Engineer: The target is a PAS fold-4 domain-containing protein from Actinokineospora, possibly a single domain of it: MTGFSGGGVLEALTCFEQATVVLALCDGPDLVVRTVNAAGRAALGDDLVGGPLPVEGHAEGVAGVLAGADEYRAEGVRVGAATVDAVFRPVRNRDGGVTGVTFEGRLRG

The starting design is an 80-residue minibinder: SYNLLKTFESYGYDENDPDQKELYDRMEKIYNNDPTKETIEELFDFIAKLLREGRAQRLVLGLMLLIMQRYGDEIYELIN

Here is the predicted structure of the unmutated complex.
Amino acid sequence: MTGFSGGGVLEALTCFEQATVVLALCDGPDLVVRTVNAAGRAALGDDLVGGPLPVEGHAEGVAGVLAGADEYRAEGVRVGAATVDAVFRPVRNRDGGVTGVTFEGRLRG
Amino acid sequence: SYNLLKTFESYGYDENDPDQKELYDRMEKIYNNDPTKETIEELFDFIAKLLREGRAQRLVLGLMLLIMQRYGDEIYELIN
Repeated sequence: MTGFSGGGVLEALTCFEQATVVLALCDGPDLVVRTVNAAGRAALGDDLVGGPLPVEGHAEGVAGVLAGADEYRAEGVRVGAATVDAVFRPVRNRDGGVTGVTFEGRLRG
Repeated sequence: SYNLLKTFESYGYDENDPDQKELYDRMEKIYNNDPTKETIEELFDFIAKLLREGRAQRLVLGLMLLIMQRYGDEIYELIN
């Protein structure tokens, strides 16, 4: 028995959770949120997981990422009631196909 | 087949940064072999160190989303 040695896991998860940047993993072309940190829940709502990331506009840029572009970066993106400087990047399966996006949003302020 | 290097490059991977190189090597080991409880713990210990020291933050936080997607069951078992 090695005992509980998950200090690094818990510390890393805590840092992810407490990061001031909004971090989210979104599935599929409808951007269904699967994972989001506390900053994302505070800015975008507690019920975000299971629903679409509420991005206003920027559909062409996000579609580019879903089609395989390495990133889409934009300033002043409205996501729900928040405005962020955003980066979208592809999530790829084992065959290289894009299955969703990661979202990184820095709140303006 | 999954291309780990391409993923790192999309996050601005700098192979000349020894922290990013070590992160890559640890991830590659897990991707090329079955993960074990110990290899996942070692990866997260290194990630936690980088986050604590404020190094390679963008790469690490972005990769954590992907790590949690891919190894979520293993992570759950480690903390429960």

How does it sit?

Analyst: The complexes are computer models, so every structure and binding outcome here is a prediction, not a measurement. Binder helices 3 and 4 lie against the target helix running from G8 to F16, and helix 4 also reaches the strand residues L23, L25 and T102. Near the binder's N-terminus, Y2, S10 and Y11 meet the target around R89, R94 and T102.

Engineer: What does N32Y do to the binder?

Analyst: It is predicted to impair binding. Position 32, in helix 2, makes no lasting target contact as either residue. Binder L65 loses touch with target T35, but the cause is unclear.

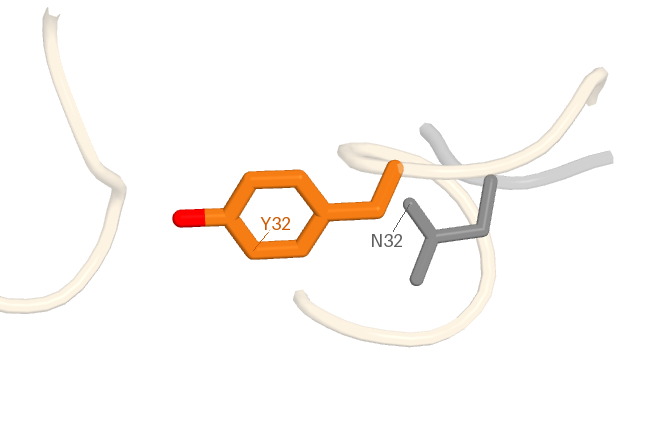
N32Y, with the old side chain gray and the new one orange; target residues, blue in these close-ups, are too distant to appear. The close-ups each come from a single predicted structure, whose polar contacts are dashed; the text goes by what most predictions agree on, which may be fewer bonds.

Engineer: How about L65F, in helix 4?

Analyst: Predicted binding is severely impaired. Leucine nestles among target F16, L23, A24, T35 and T102, whereas phenylalanine leaves the binder without a reliable placement. The ring is probably too bulky for that pocket.

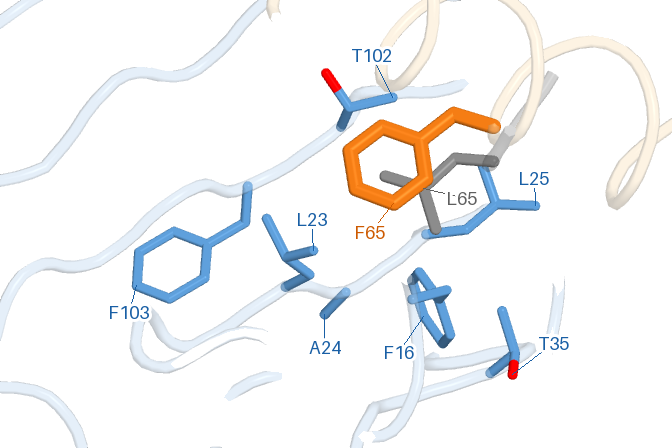
L65F with target F16, L23, A24, L25, T35 and T102.

Engineer: And L65Y?

Analyst: This too is predicted to impair binding greatly, and no dependable complex emerges. Both aromatics fare badly, which suggests a problem with size and shape more than with tyrosine's hydroxyl.

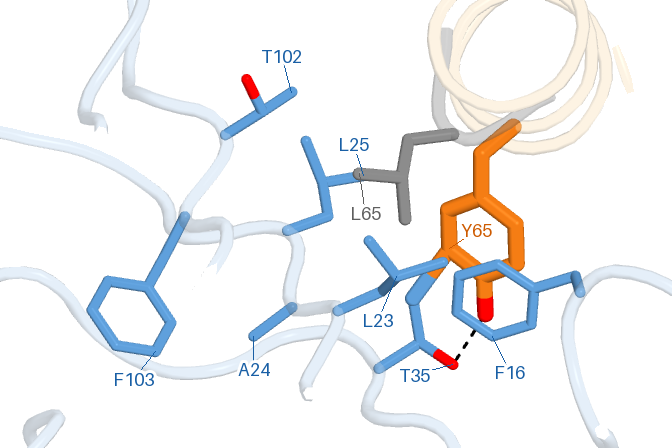
L65Y with target F16, L23, A24, L25, T35 and T102.

Engineer: What happens with E41K, in helix 3?

Analyst: It is predicted to improve binding, and becomes the template. Glutamate hydrogen-bonds to target S5, while lysine only grazes G3, F4 and G6. Binder L78 also gains contact with target V9. That hydrophobic contact or the charge reversal may help; the hydrogen bond appears dispensable.

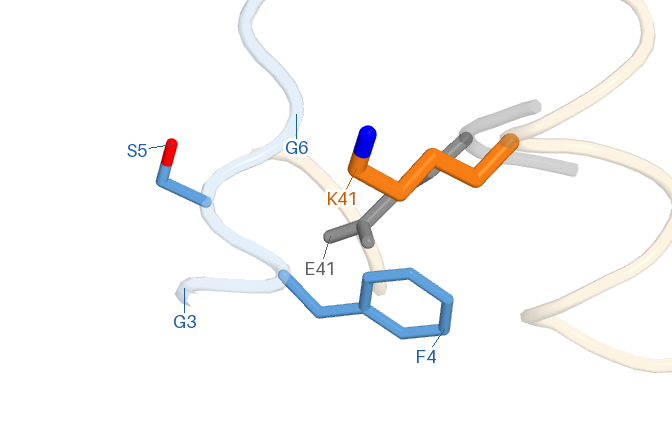
E41K with target G3, F4, S5 and G6.

Engineer: What about M68E+L78F?

Analyst: The pair is expected to impair binding heavily, leaving the binder's position uncertain. In the template, these helix 4 residues cover hydrophobic surface: M68 meets target L13 and F16, and L78 meets V9. Burying a charge is costly and a ring could crowd V9, but their effects cannot be separated.

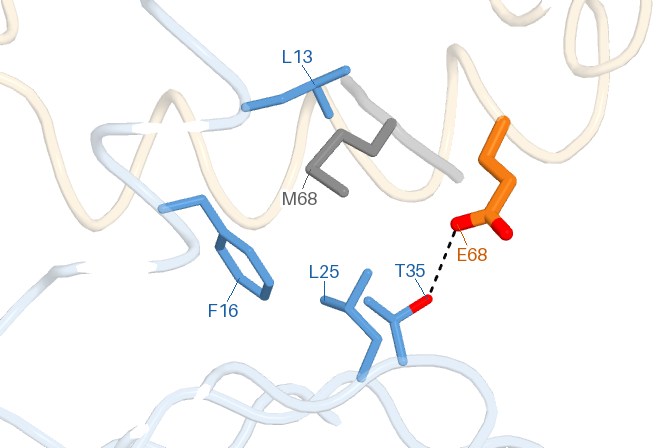
M68E with target L13, F16, L25 and T35.

Engineer: Does I75M change anything?

Analyst: Predicted binding is essentially unchanged, so the template stays. Isoleucine, in helix 4, skims target V9 and L13, and methionine rests against them more fully. Binder R58 also approaches the similarly charged target R106, possibly offsetting any gain.

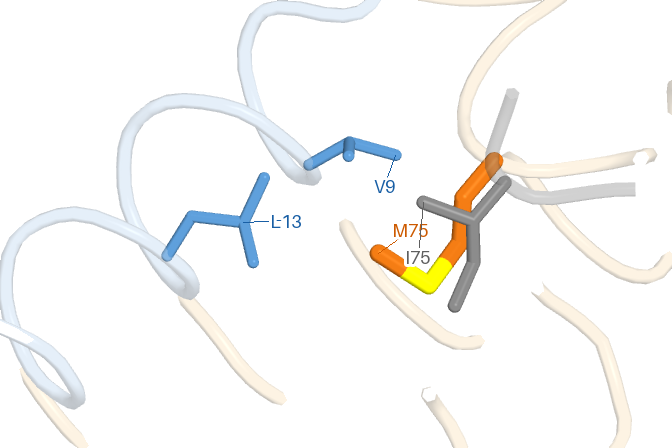
I75M with target V9 and L13.

Engineer: What comes of L61A, in the same helix?

Analyst: The models predict greatly impaired binding. Leucine reaches target A19 and L23, while alanine meets only C15, presumably leaving hydrophobic space unfilled. Helix 1 contacts shift too: binder Y11 trades its contact with target R89 and its hydrogen bond to T102 for contact with E104.

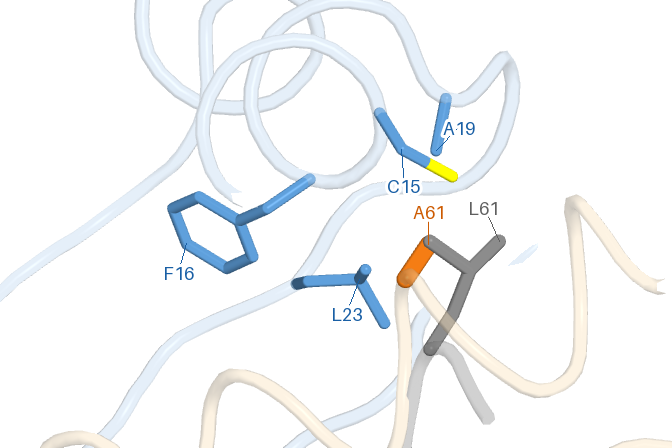
L61A with target C15, F16, A19 and L23.

Engineer: And Q69H?

Analyst: Binding is predicted to improve, making this the template, with E41K retained. Both side chains lie against target L25 from helix 4. Histidine's flat ring may fit that leucine better than a flexible amide does, though the contacts show no difference.

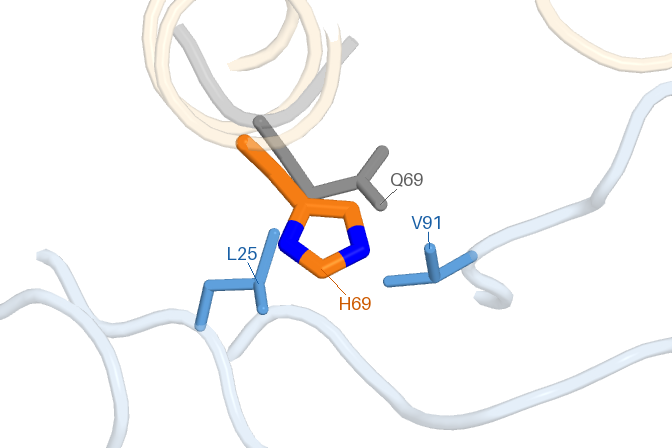
Q69H with target L25 and V91.

Engineer: How does A48Q fare, in helix 3?

Analyst: It is predicted to impair binding sharply. Alanine sits against target G8 and E11, and with glutamine the binder finds no convincing position. Glycine lets a neighboring helix come very close, so there is probably little room for a longer side chain.

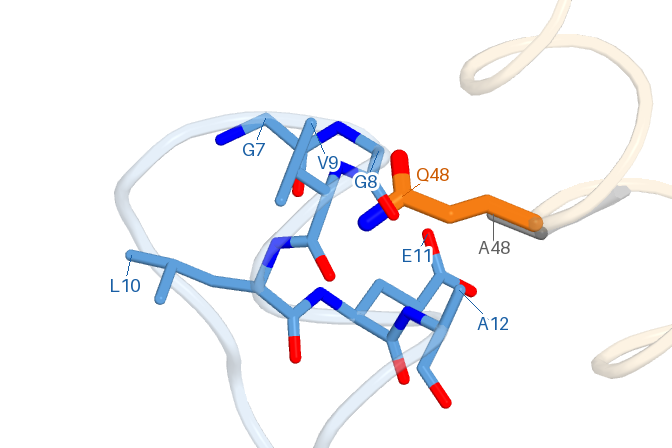
A48Q laid onto the earlier design's pose, with target G8, E11 and A12.

Engineer: What about N3D, in the N-terminal loop?

Analyst: It makes no real difference to predicted binding and is not kept. Asparagine hydrogen-bonds to the backbone of target R94 and touches G96. Aspartate instead leans on R92, while binder S10 gains contact with target D70. The exchange looks roughly even.

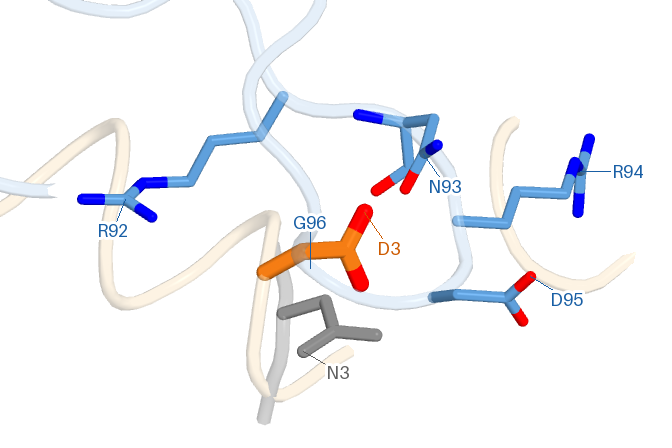
N3D with target R92, R94 and G96.

Engineer: What does R52K+L65F do?

Analyst: Together they are predicted to impair binding drastically, with no trustworthy arrangement of the complex. In the template, binder R52 forms a salt bridge from helix 3 to target E11, and L65 fills its pocket. L65F alone is similarly damaging in the starting design and could account for this, so lysine's effect remains unknown.

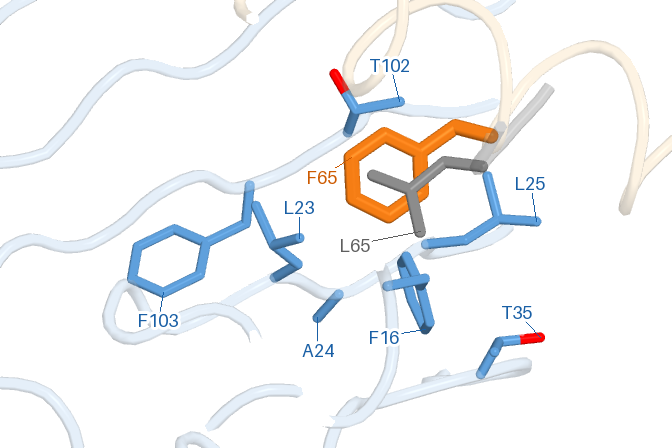
L65F with target F16, L23, A24, L25, T35 and T102.

Engineer: And F44A, in helix 3?

Analyst: Modeled binding is strongly impaired. Phenylalanine covers target V9 and A12, and with alanine the binder has no well-defined placement. Those small hydrophobic residues seem to need a large partner to cover them.

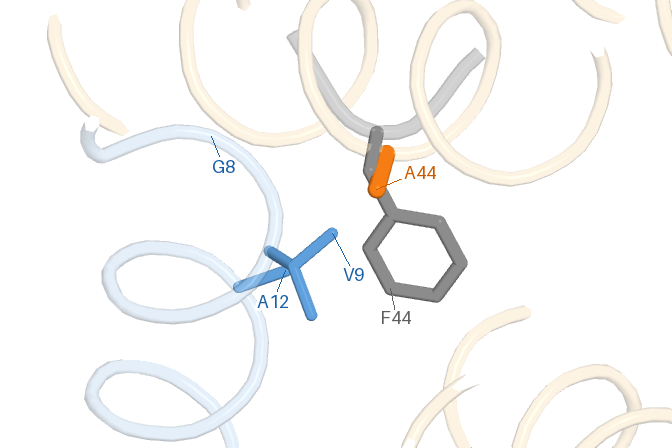
F44A with target G8, V9 and A12.

Engineer: How about T7D+L51M?

Analyst: Predicted binding holds about level, and the template stands. In helix 1, threonine only brushes target R92, whereas aspartate forms a salt bridge with it. In helix 3, methionine keeps leucine's contacts with target A12 and C15. Binder R58 and R70 also move away from target R89 and R94, respectively. The electrostatics look better, yet the pair shows no net benefit.

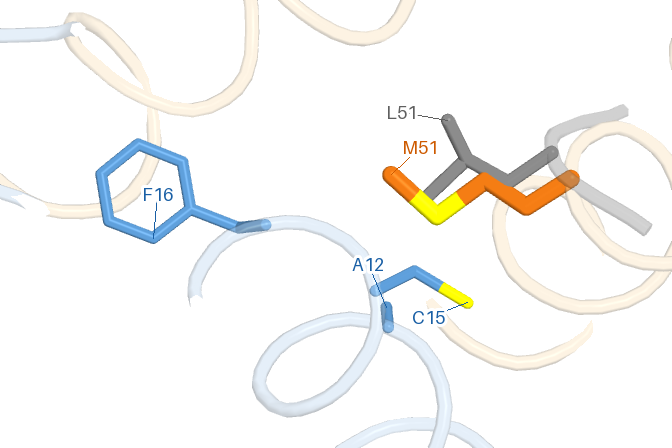
L51M with target A12, C15 and F16.

Engineer: What happens with A48E?

Analyst: It is predicted to impair binding severely. Alanine's close fit against target G8 and E11 gives way to an unreliable complex. Repulsion from E11 may contribute, but neutral glutamine also fares badly, so size is the likelier shared cause.

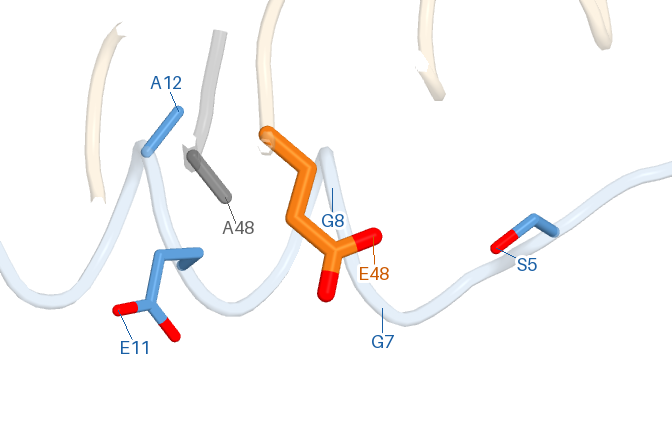
A48E with target G7, G8, E11 and A12.

Engineer: And I30Y, in helix 2?

Analyst: The prediction is that it impairs binding. Neither residue stays in contact with the target, so the interface offers no explanation. Tyrosine might disturb the binder's own packing.

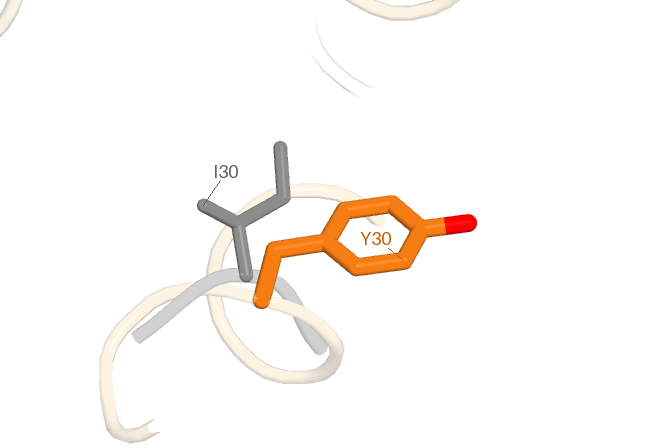
I30Y, with no target residue near enough to draw.

Engineer: What about N32Y+I79V?

Analyst: The pair is predicted to improve binding and becomes the template. Y32 remains off the interface, and valine keeps isoleucine's contacts with target V9 and L10 from helix 4. Binder S1 gains a backbone hydrogen bond with target R94, and Y2 gains contact with R92. Meanwhile Y31 loses its hydrogen bond to R94, and L65 and L66 part from T35 and V91, respectively. N32Y alone is unfavorable in the starting design, but the background now differs and I79V never appears alone, so neither can take the credit.

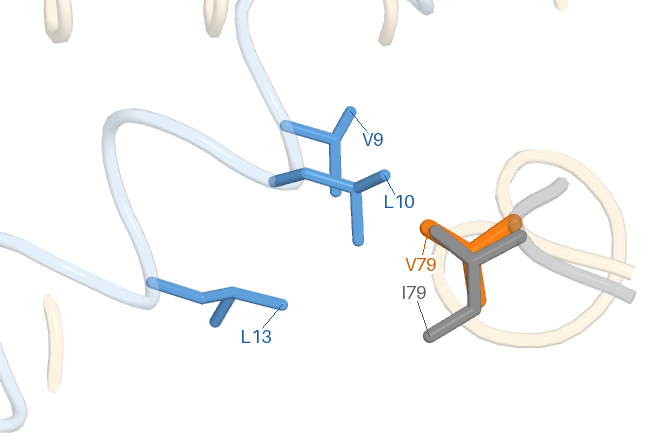
I79V with target V9, L10 and L13.

Engineer: Which design is best overall?

Analyst: The one carrying N32Y+E41K+Q69H+I79V, which is predicted to improve binding greatly over the start and has a confidently modeled interface: SYNLLKTFESYGYDENDPDQKELYDRMEKIYYNDPTKETIKELFDFIAKLLREGRAQRLVLGLMLLIMHRYGDEIYELVN

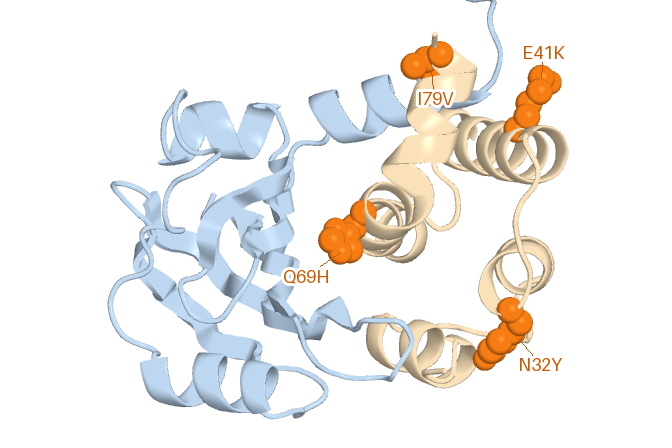
The final complex, target pale blue and binder pale orange, with side chains that differ from the start as orange spheres.

Engineer: So what does this target want from a binder?

Analyst: The predictions favor closely fitted hydrophobic cover for its helix and the neighboring strands. On the binder, that means a large side chain like F44 over target V9 and A12, a small one like A48 against G8, and leucines at 61 and 65 around L23. Binder L51, M64, M68, L78 and V79 complete that surface, and histidine is preferred to glutamine at 69, beside target L25.

Around it, lysine is favored over glutamate at binder position 41. Binder R52 pairs with target E11, and S10 and Y11 hydrogen-bond to R89 and T102, although none of these is varied alone. Added contacts around target R92 bring no dependable gain.

The predictions argue against aromatics at 65, longer side chains at 48, alanine at 44 or 61 and, less certainly, a charge at 68. Even positions away from the target, such as 30, need care.